This site on the SSB domain of Staphylococcus aureus single-stranded DNA-binding protein poses a mixed chemical problem. Nonpolar side chains on its strands lie among charged groups, beside a helix and loops with exposed backbone. A binder has to cover the greasy parts while compensating polar groups for the water it displaces.

Target sequence: MLNRTILVGRLTRDPELRTTQSGVNVASFTLAVNRTFTNAQGEREADFINIIVFKKQAENVNKYLSKGSLAGVDGRLQTRNYENKEGQRVYVTEVVADSIQFLE

Starting antibody Fv: VH: QVQLVQSGAEVKKPGASVKVSCKGSGYTFTDSRIHWVRQAPGQRLEWIGEIHPKKAAPYYNQKFKGRVTLTVDISASTAYMELSSLRSEDTAVYYCARFRYDITTGVLKSVWGQGTLVTVSS VL: DVVMTQSPLSLPVTPGEPASISCRSSQSRSPIFAILLLNWYLQKPGQSPQLLIYGASNRASGVPDRFSGSGSGTDFTLKISRVEAEDVGVYYCMQKLDLTATFGQGTKVEIK

Predicted complex (target, then binder):
């Protein structure tokens, strides 16, 4: 079925890069995506979206993006869950990027 | 006012190197990439590469890889482009440029340096 | 690598008449970003390039409304509804994808 997510926003911190045992690079970062409206105080709030990217693009993200960078993300939503130390089921939603573009 | 001010014109012999400076003012230098573009007489604009001051990791057009070096001096808010093994075909005006999106308004702002003529002649 | 192809390369016009410049990208990945990252520049004689259109269709600050941009996918167009003498110069499309910025060949607009 259809699952497509397209985002433009700024990185909240430097990306994190890791490599799996099989040698696959994985980068992760959080993208701050501004809402299209302001609140009652005239402030524009943001949504904070977790992004995962693989392989060559992960290397490029780690090398060329940093906190505050403007990026475009085209990917799909993915959910996962795990049980924390307190036995609670924790649900995580993230975007798995097919394409990341550096917009500046 | 955001400004990019470049160093003056240069005349060089074939085989030499040239280093062009681009001083930024009116913005936080480390927040934006600096792009370098050249234009040979009568020719199209040609992108050379870019560098983000924060990462200091330049990215080059493959045409120039091996001959071009992009660097920054954050304390001086200045970017540099050095081109080595100069040939007559490298005669061009060299520009630095900065692009910044305001993601609140969607407006792209573009600021270019005044250009630096580099002439390579025997 | 992305190749940007402009047509025509030379465009003599009579003042008051319309002009149209096309730009084709060799790349069609991520069409929303291809559009968002498609810009038009004007380089007037003896000057640095100036931004006219960004994101395929948005006029930059101070650009008259006789300039308009359109297109999607790989095909983009810049139109000048009524050419004025001050519009002479070389028009470039540019697209930045996958860390690389690529300019078209340029279209020289001049009064005939």
């Amino acid at each position: 079925m259809l699952n497509r997510t397209i985002l433009v926003g700024r990185l909240t911190r430097d990306p994190e890069l890791r490599t799996t045992q099989s040698g696959v690079n994985v980068a992760s970062f959080t993208l701050a995506v501004n809402r299209t409206f302001t609140n009652a105080q005239g402030e524009r709030e943001a949504d904070f979206i977790n992004i995962i990217v693989f392989k060559k693009q992960a290397e490029n993200v780690n090398k060329y993006l940093s906190k505050g960078s403007l990026a475009g993300v085209d990917g799909r939503l993915q959910t996962r869950n795990y049980e924390n130390k307190e036995g609670q089921r924790v649900y995580v939603t993230e975007v798995v990027a097919d394409s990341i573009q550096f917009l500046e | 006012q955001v400004q990019l001010v470049q160093s003056g014109a240069e005349v060089k012999k074939p085989g030499a190197s040239v280093k062009v400076s681009c001083k930024g003012s009116g913005y936080t230098f480390t927040d934006s990439r600096i792009h370098w573009v050249r234009q040979a007489p009568g020719q199209r604009l040609e992108w050379i590469g870019e560098i983000h001051p924060k990462k200091a990791a330049p990215y080059y057009n493959q045409k120039f890889k091996g001959r071009v070096t992009l660097t920054v001096d954050i304390s001086a808010s200045t970017a540099y482009m050095e081109l080595s093994s100069l040939r007559s075909e490298d005669t061009a005006v060299y520009y630095c440029a900065r692009f910044r999106y305001d993601i609140t308004t969607g407006v792209l702002k573009s600021v270019w340096g005044q250009g630096t003529l580099v002439t390579v002649s025997s | 690598d992305v190749v940007m192809t402009q047509s025509p390369l030379s465009l003599p016009v009579t003042p008051g008449e319309p002009a149209s410049i096309s730009c084709r990208s060799s790349q069609s990945r991520s069409p929303i970003f291809a559009i968002l990252l498609l810009n038009w520049y004007l380089q007037k004689p003896g000057q640095s390039p100036q931004l006219l259109i960004y994101g395929a269709s948005n006029r930059a600050s101070g650009v008259p409304d006789r300039f308009s941009g359109s297109g999607s996918g790989t095909d983009f167009t810049l139109k000048i509804s009524r050419v004025e003498a001050e519009d002479v110069g070389v028009y470039y499309c540019m697209q930045k994808l996958d860390l690389t910025a690529t300019f078209g060949q340029g279209t020289k607009v001049e009064i005939k």

Every structure and binding effect described here is a computational prediction, not a measurement. Numbering runs sequentially along each chain, with no antibody scheme. Binder residues are marked heavy or light; all others belong to the target.

At the start, heavy Arg33, Lys55, Ala57 and Tyr59 meet the target from Asn62 to Ser66, while heavy Arg100 and Tyr101 face target Arg10 and Glu104. Light Ile32, Phe33, Leu36 and Leu37 cover the strands and target Leu103, and light Asp98 and Leu99 reach target Gln101 and Phe102. Each candidate is built on and compared with the baseline, the best design so far.

## Candidate 1

The predicted effect of heavy R100H, heavy I103L and light I35A on binding is strongly negative. In the baseline, heavy Arg100 forms a salt bridge with target Glu104, heavy Ile103 grazes target Asn34, and light Ile35 has no lasting contact. The mutant cannot be placed reliably, so its contacts cannot tell us which mutation matters.

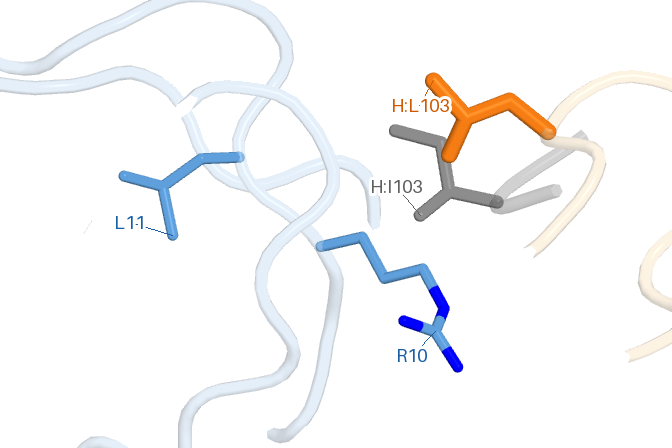
Heavy I103L near target Arg10 and Leu11, with the old binder overlaid on the new pose, the old side chain gray, the new one orange and target residues blue. Throughout, dashed lines are the polar contacts of just the one model drawn; the description keeps to bonds found in a majority of the models.

## Candidate 2

Applied to the baseline, heavy I103L with light L37W and K96H is predicted to be detrimental to binding. Heavy Leu103 now rests against target Val8 and Leu70, light Trp37 keeps the leucine's partners, target Gln101 and Leu103, and light 96 remains peripheral. The heavy chain even gains contacts with target Glu104, so the contacts leave this loss unexplained.

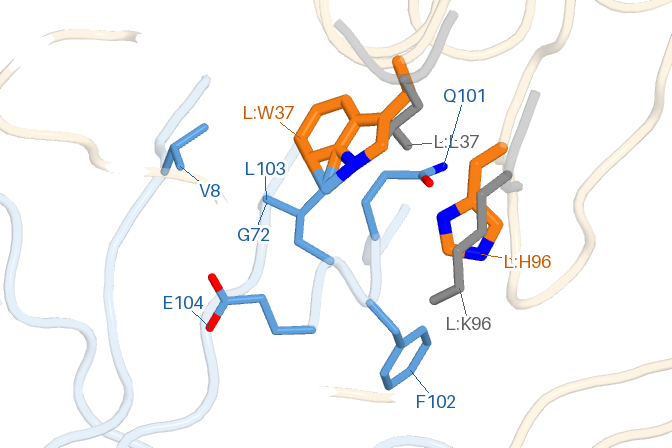
Light L37W and K96H beside target Gln101, Phe102, Leu103 and Glu104.

## Candidate 3

Were the binder to take on heavy R33Y, Y101F and I103F, the expected result would be a large loss of binding. No dependable pose emerges. Heavy Arg33 normally hydrogen-bonds to the backbone of target Tyr64, which a rigid ring may struggle to reproduce. Heavy Tyr101 bonds through its own backbone, something phenylalanine could in principle preserve.

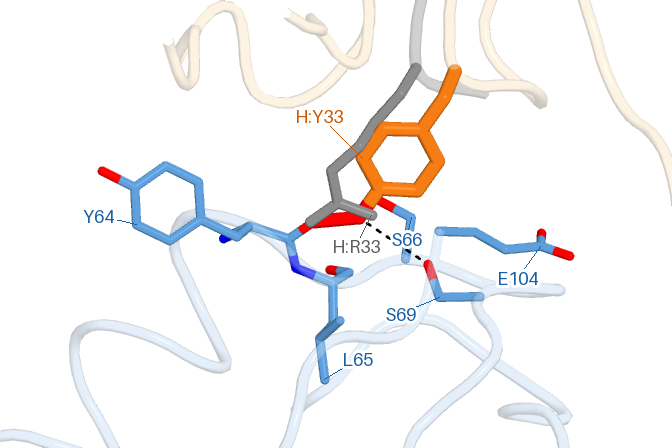
Heavy R33Y near target Tyr64, Ser66 and Glu104, with the old binder overlaid.

## Candidate 4

For heavy R100N with light F33H and L37M, the predicted call is much weaker binding. The mutant's position is uncertain. Asparagine cannot keep the salt bridge to target Glu104, and histidine puts a more polar ring where light Phe33 covers target Gly72, Val73, Asp74 and Gln101. Either change could contribute.

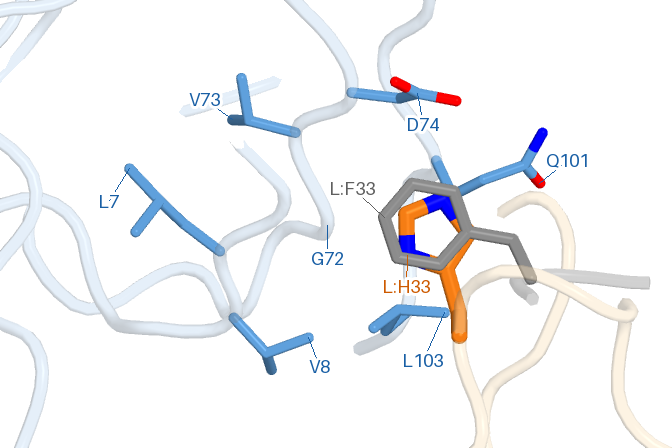
Light F33H beside target Gly72, Val73, Asp74 and Gln101.

## Candidate 5

If you make heavy R100H with light L97G and D98E, predicted binding goes up slightly. Heavy His100 hydrogen-bonds to target Glu104, giving up the salt bridge but also the like-charge encounter with target Arg10. Light Glu98 trades the aspartate's bonds to target Gln101 for packing and a backbone-to-backbone bond with target Phe102. The flexible glycine next door may allow this, though no mutation is isolated. Heavy Tyr101 also pairs backbones with target Leu103. All three mutations enter the baseline.

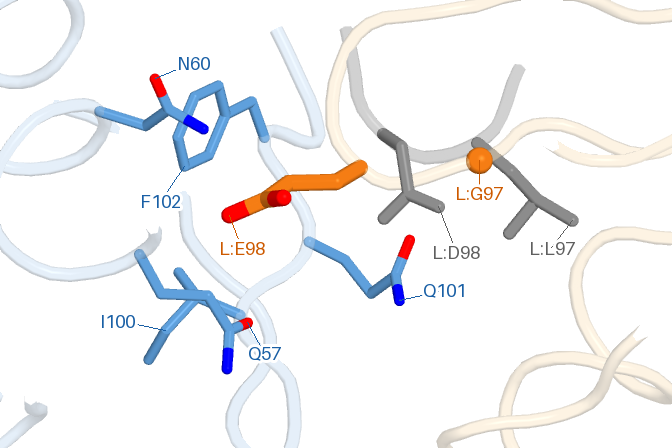
Light D98E and L97G near target Asn60, Gln101 and Phe102.

## Candidate 6

The computed effect of heavy R33M with light S30Y and P31K on binding is strongly negative. In the new baseline, heavy Arg33 bonds to the backbones of target Tyr64 and Glu104. Methionine, whose side chain has no donor, makes no stable contact. Light Tyr30 abandons the serine's bond to target Asp74 and lies against target Gln101. The pose shifts, plausibly because both chains lose polar anchors.

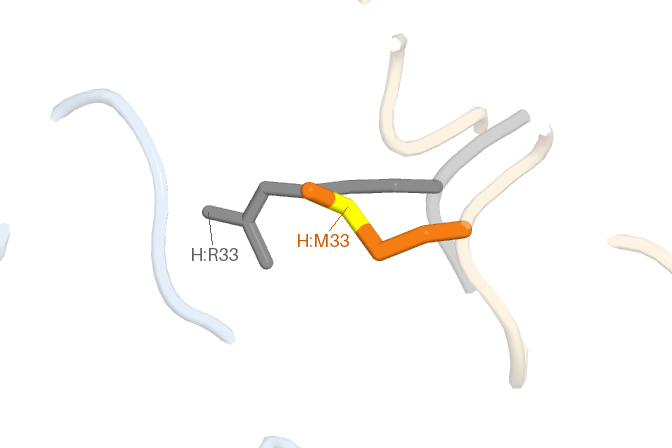
Heavy R33M with the old binder overlaid and no target residue close enough to draw.

## Candidate 7

Applied together, heavy F99Q, light I32L and light E98F are predicted to be very harmful to binding. Heavy Phe99 only brushes target Leu103, whereas light Ile32 sits on target Ile6 and light Glu98 on target Phe102. With no trustworthy mutant pose, we cannot separate damage to those contacts from a change in loop shape.

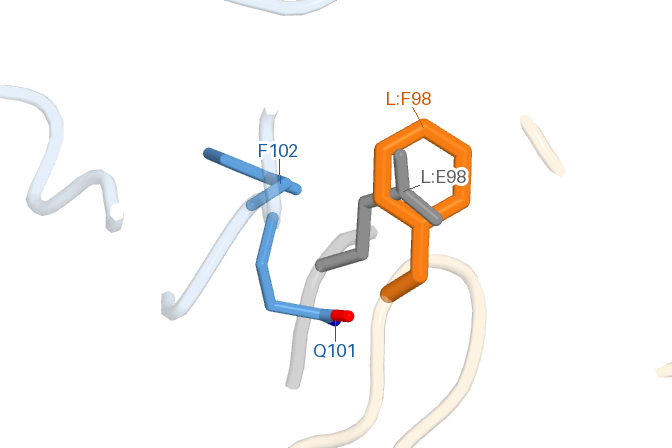
Light E98F near target Gln101 and Phe102, with the old binder overlaid.

## Candidate 8

Were the baseline to acquire heavy R33L, K54R and P58I, modelled binding would fall sharply. The complex has no reliable arrangement. Leucine cannot supply the side-chain hydrogen bonds of heavy Arg33, a recurring suspect. However, heavy Lys54 bonds to the backbone of target Lys67, and heavy Pro58 may shape its loop, so the cause stays open.

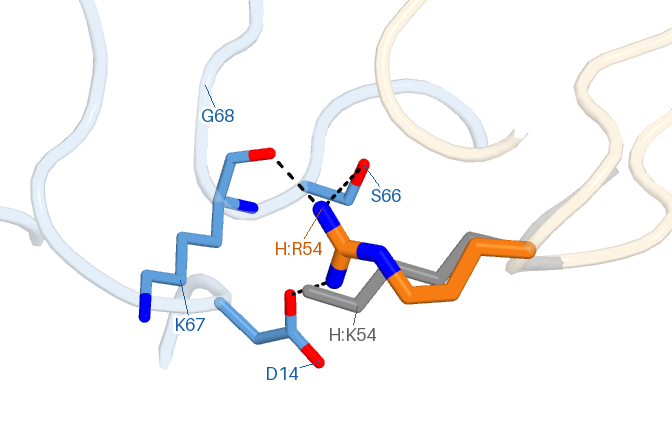
Heavy K54R near target Asp14, Ser66 and Lys67, with the old binder overlaid.

## Candidate 9

For heavy D31H, heavy K54Y and light S30Y, the prediction is reduced binding. Heavy Tyr54 loses the lysine's bond to target Lys67, and light Tyr30 again exchanges a bond to target Asp74 for packing on target Gln101. Heavy 31 stays marginal, while heavy Arg33 lets go of target Phe102 and Glu104. The added rings apparently do not repay the lost polar contacts.

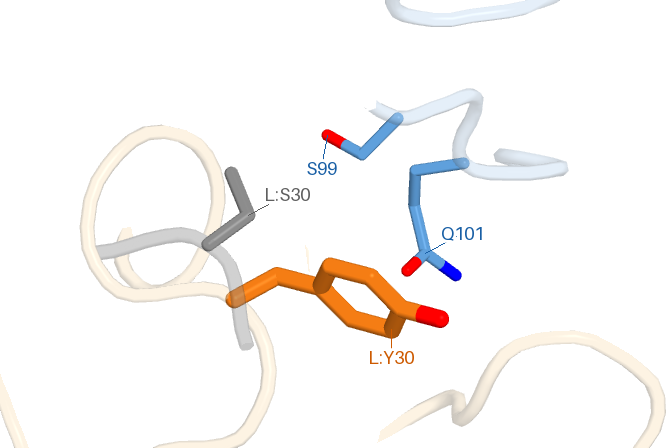
Light S30Y near target Ser99 and Gln101, with the old binder overlaid.

## Candidate 10

If you make heavy A57L, heavy H100N and light S30K, predicted binding drops steeply. Heavy Ala57 fits against target Lys63 and Tyr64, where leucine may be too bulky. The other mutations replace hydrogen-bond partners of target Glu104 and Asp74. Without a credible pose, crowding remains a guess.

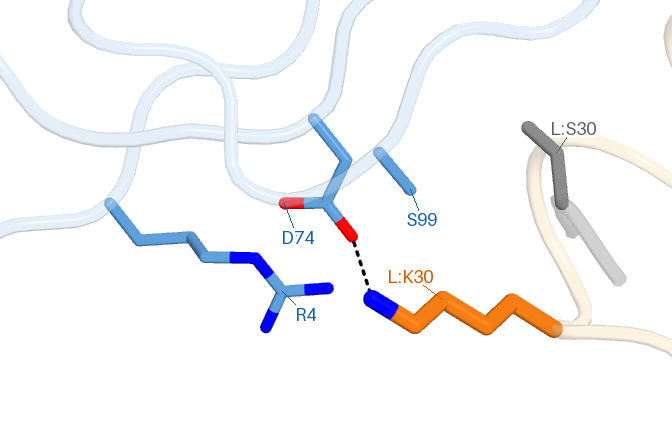
Light S30K near target Arg4, Asp74 and Ser99, with the old binder overlaid.

## Candidate 11

The modelled effect of heavy P58I, heavy Y101W and light I32V on binding is strongly negative. Heavy Tyr101 lies on target Val8 and Leu103; tryptophan instead meets target Arg10, Ala32 and Gly68, and the backbone pairing with target Leu103 disappears. Light 32 moves from target Ile6 to Asp74. The whole binder shifts, perhaps to accommodate the altered side-chain sizes.

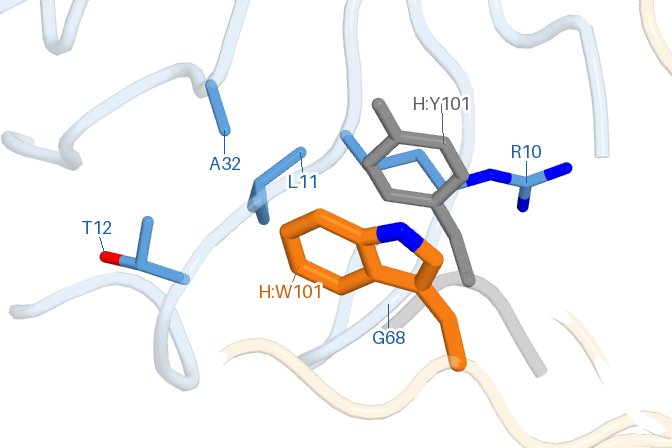
Heavy Y101W near target Arg10, Ala32 and Gly68, with the old binder overlaid.

## Candidate 12

Applied to the baseline, heavy R33I, heavy G106D and light R29L are predicted to be highly detrimental to binding. Heavy Ile33 merely skims target Glu104, losing the arginine's bonds to target backbone. Neither heavy Asp106 nor light Leu29 holds a contact. Tyrosine, methionine, leucine and isoleucine at heavy 33 all accompany large losses, suggesting that arginine's reach and donors matter, although it is never changed alone.

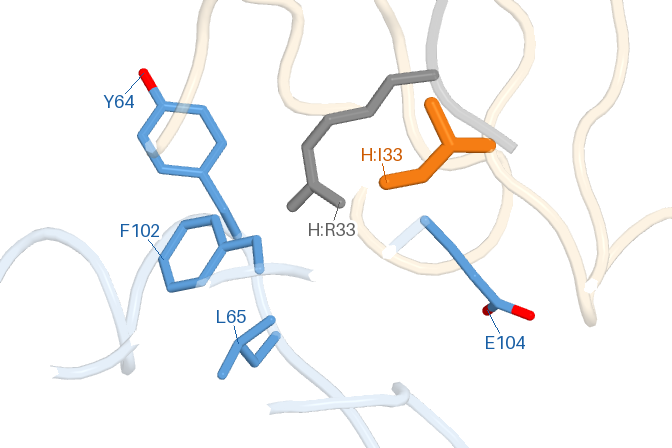
Heavy R33I near target Tyr64, Phe102 and Glu104.

## Candidate 13

Were the binder to adopt heavy Y101F with light F33R and E98S, the expected result would be weaker binding. Heavy Phe101 preserves the backbone pairing with target Leu103, and light Ser98 finds bonds to target Ile100 and Gln101. Light Arg33, however, retains only target Gln101 from the phenylalanine's broad footprint. Target Gly72 has no side chain, leaving a surface that a flat, nonpolar ring probably covers better.

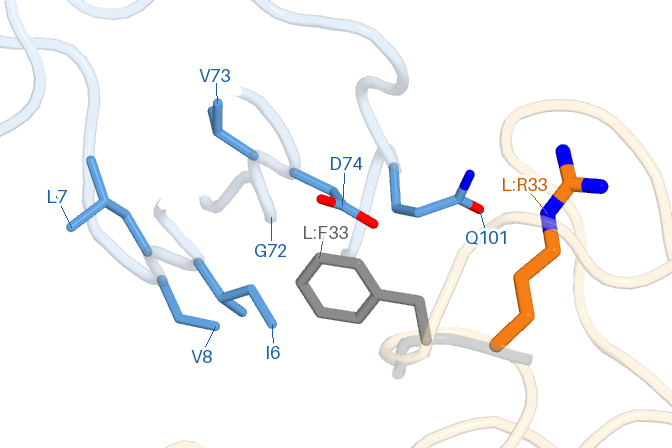
Light F33R beside target Ile6, Val8, Gly72 and Gln101.

## Candidate 14

For heavy H52N, heavy H100R and light I35A, the predicted call is enhanced binding. Where heavy His52 hardly reaches the target, asparagine bonds to target Ser66 and the backbone of target Tyr64, a good use for a compact amide that both donates and accepts. Heavy Arg100 restores the salt bridge to target Glu104 and lies against target Arg10 despite their like charges. Light 35 remains out of contact.

All three mutations carry forward, with the credit undivided. Notice that light I35A, like heavy R100H before it, has now appeared in both a loss and a gain: a group's outcome is no verdict on each member.

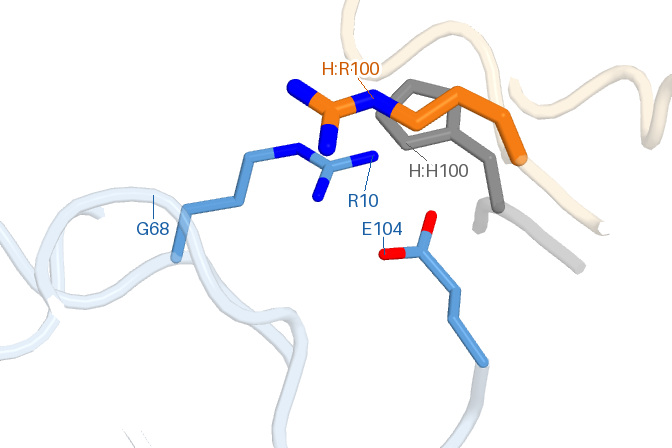
Heavy H100R near target Arg10, Gly68 and Glu104, with the old binder overlaid.

## Candidate 15

If you make heavy T104D with light E98Q and A101L, computed binding edges up. Light Gln98 keeps the glutamate's current contacts with target Asn60 and Phe102 and adds a bond to the backbone of target Ile100. An amide can donate to a carbonyl, which a carboxylate cannot, so this may explain the gain. Heavy Asp104 and light Leu101 have no persistent contacts but could act indirectly. All three join the baseline.

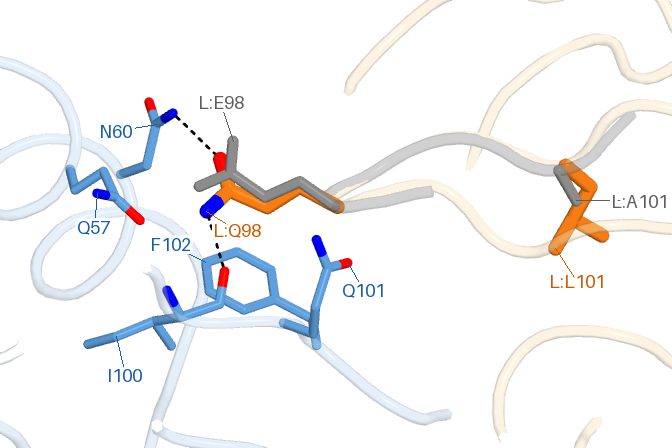
Light E98Q and A101L with target Asn60, Ile100 and Phe102.

## Candidate 16

The predicted effect of heavy Y101M with light I32N and Q98V on binding is negative. Heavy Met101 keeps the backbone bonds to target Arg10 and Glu104, and light Asn32 adds a bond to target Asp74. Light Val98 still touches target Phe102 but loses the glutamine's bonds to target Asn60 and Ile100, a plausible cost. A new salt bridge from heavy Asp104 to target Arg44 does not rescue the candidate.

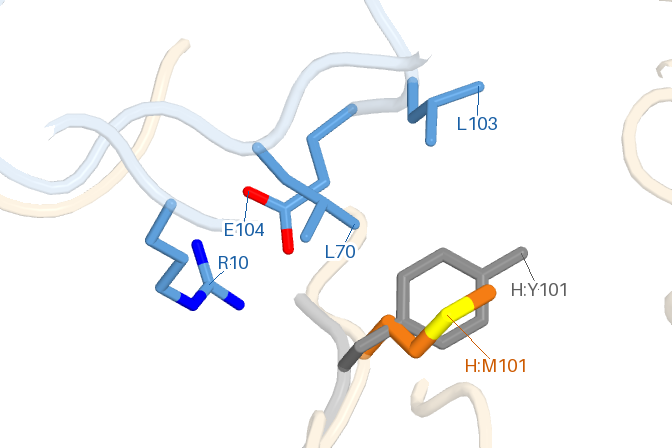
Heavy Y101M among target Arg10, Leu70, Leu103 and Glu104.

## Candidate 17

Applied together, heavy P58K, heavy Y101R and light L99Y are expected to impair binding. Heavy Arg101 retains the backbone bonds and the contact with target Leu70, light Tyr99 keeps target Tyr64 and Phe102, and heavy Lys58 has no stable partner. The trouble may lie elsewhere: heavy Asn52, though unchanged, loses its bonds to target Tyr64 and Ser66.

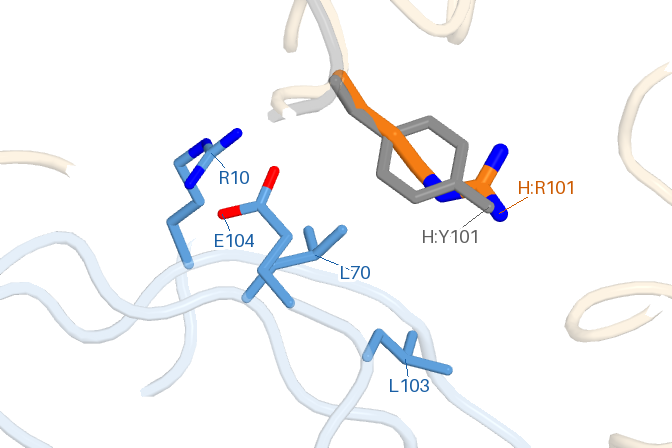
Heavy Y101R among target Arg10, Leu70, Leu103 and Glu104.

## Candidate 18

Were the baseline to take on heavy N52L with light I32N and Q98F, the predicted result would be a loss of binding. Heavy Leu52 resembles asparagine in size but cannot make its bonds to target Tyr64 and Ser66. Light Phe98 offers only packing, against target Asn60 and Phe102. Light Asn32 again bonds to target Asp74, apparently too little to offset the missing amides.

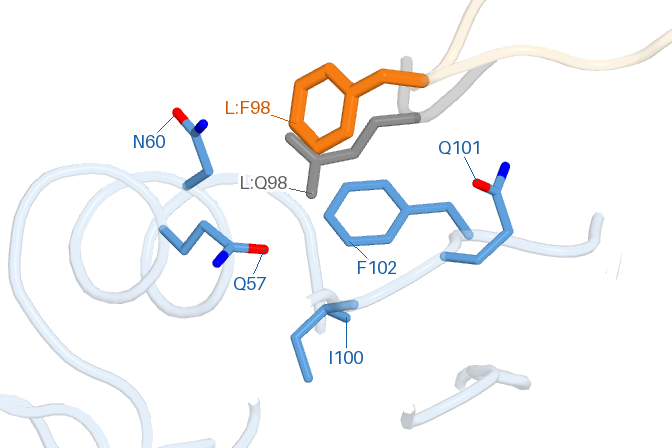
Light Q98F near target Asn60, Ile100 and Phe102.

## Candidate 19

For heavy Y101W with light F33I and L36M, the prediction is reduced binding. This time heavy Trp101 keeps the tyrosine's contacts, and light Met36 reaches target Val8 as well as Leu103. Light Ile33 loses the ring's contact with target Val73, and light Ile32 leaves target Ile6. Poorer coverage of the strands may be responsible, though the contact changes are modest.

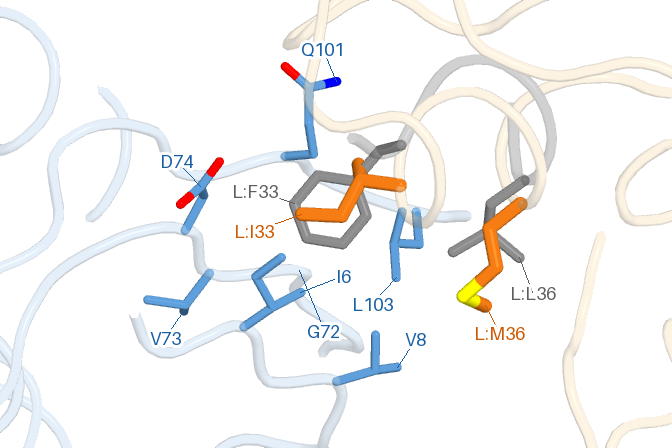
Light F33I and L36M beside target Ile6, Val8, Val73 and Leu103.

## What the target asks for

The best design is candidate 15, predicted to bind far better than the start. It carries heavy H52N and T104D with light I35A, L97G, D98Q and A101L; heavy 100 is arginine once more.

Final sequence: VH: QVQLVQSGAEVKKPGASVKVSCKGSGYTFTDSRIHWVRQAPGQRLEWIGEINPKKAAPYYNQKFKGRVTLTVDISASTAYMELSSLRSEDTAVYYCARFRYDIDTGVLKSVWGQGTLVTVSS VL: DVVMTQSPLSLPVTPGEPASISCRSSQSRSPIFAALLLNWYLQKPGQSPQLLIYGASNRASGVPDRFSGSGSGTDFTLKISRVEAEDVGVYYCMQKGQLTLTFGQGTKVEIK

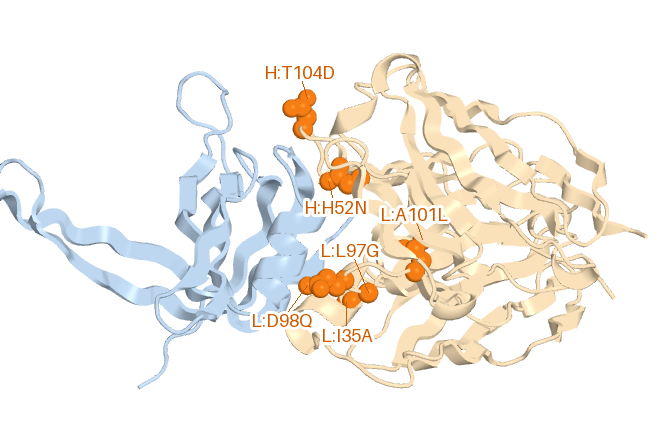
The whole final complex, with the target pale blue, the binder pale orange and side chains that differ from the start as orange spheres.

The predictions favor hydrogen-bond donors facing the target's exposed backbone. Heavy Arg33, Asn52 and Lys55 serve the stretch from target Asn62 to Ser66, and light Gln98 links target Asn60 and Ile100. Near target Glu104 they favor heavy Arg100, with histidine also workable, alongside heavy Tyr101. Other residues can preserve that tyrosine's backbone bonds, but none appears in an improved candidate.

Over the strands, the predictions favor nonpolar cover from light Ile32 and the ring of light Phe33. Light Leu36 extends that cover to target Leu103, while heavy Ala57, heavy Tyr59 and light Leu99 surround target Tyr64.

They argue against hydrophobic replacements at heavy 33, heavy 52 and light 98, against bulky residues at light 30, and against giving up phenylalanine at light 33. Because the mutations come in groups, each preference is an inference, best supported where different substitutions point the same way.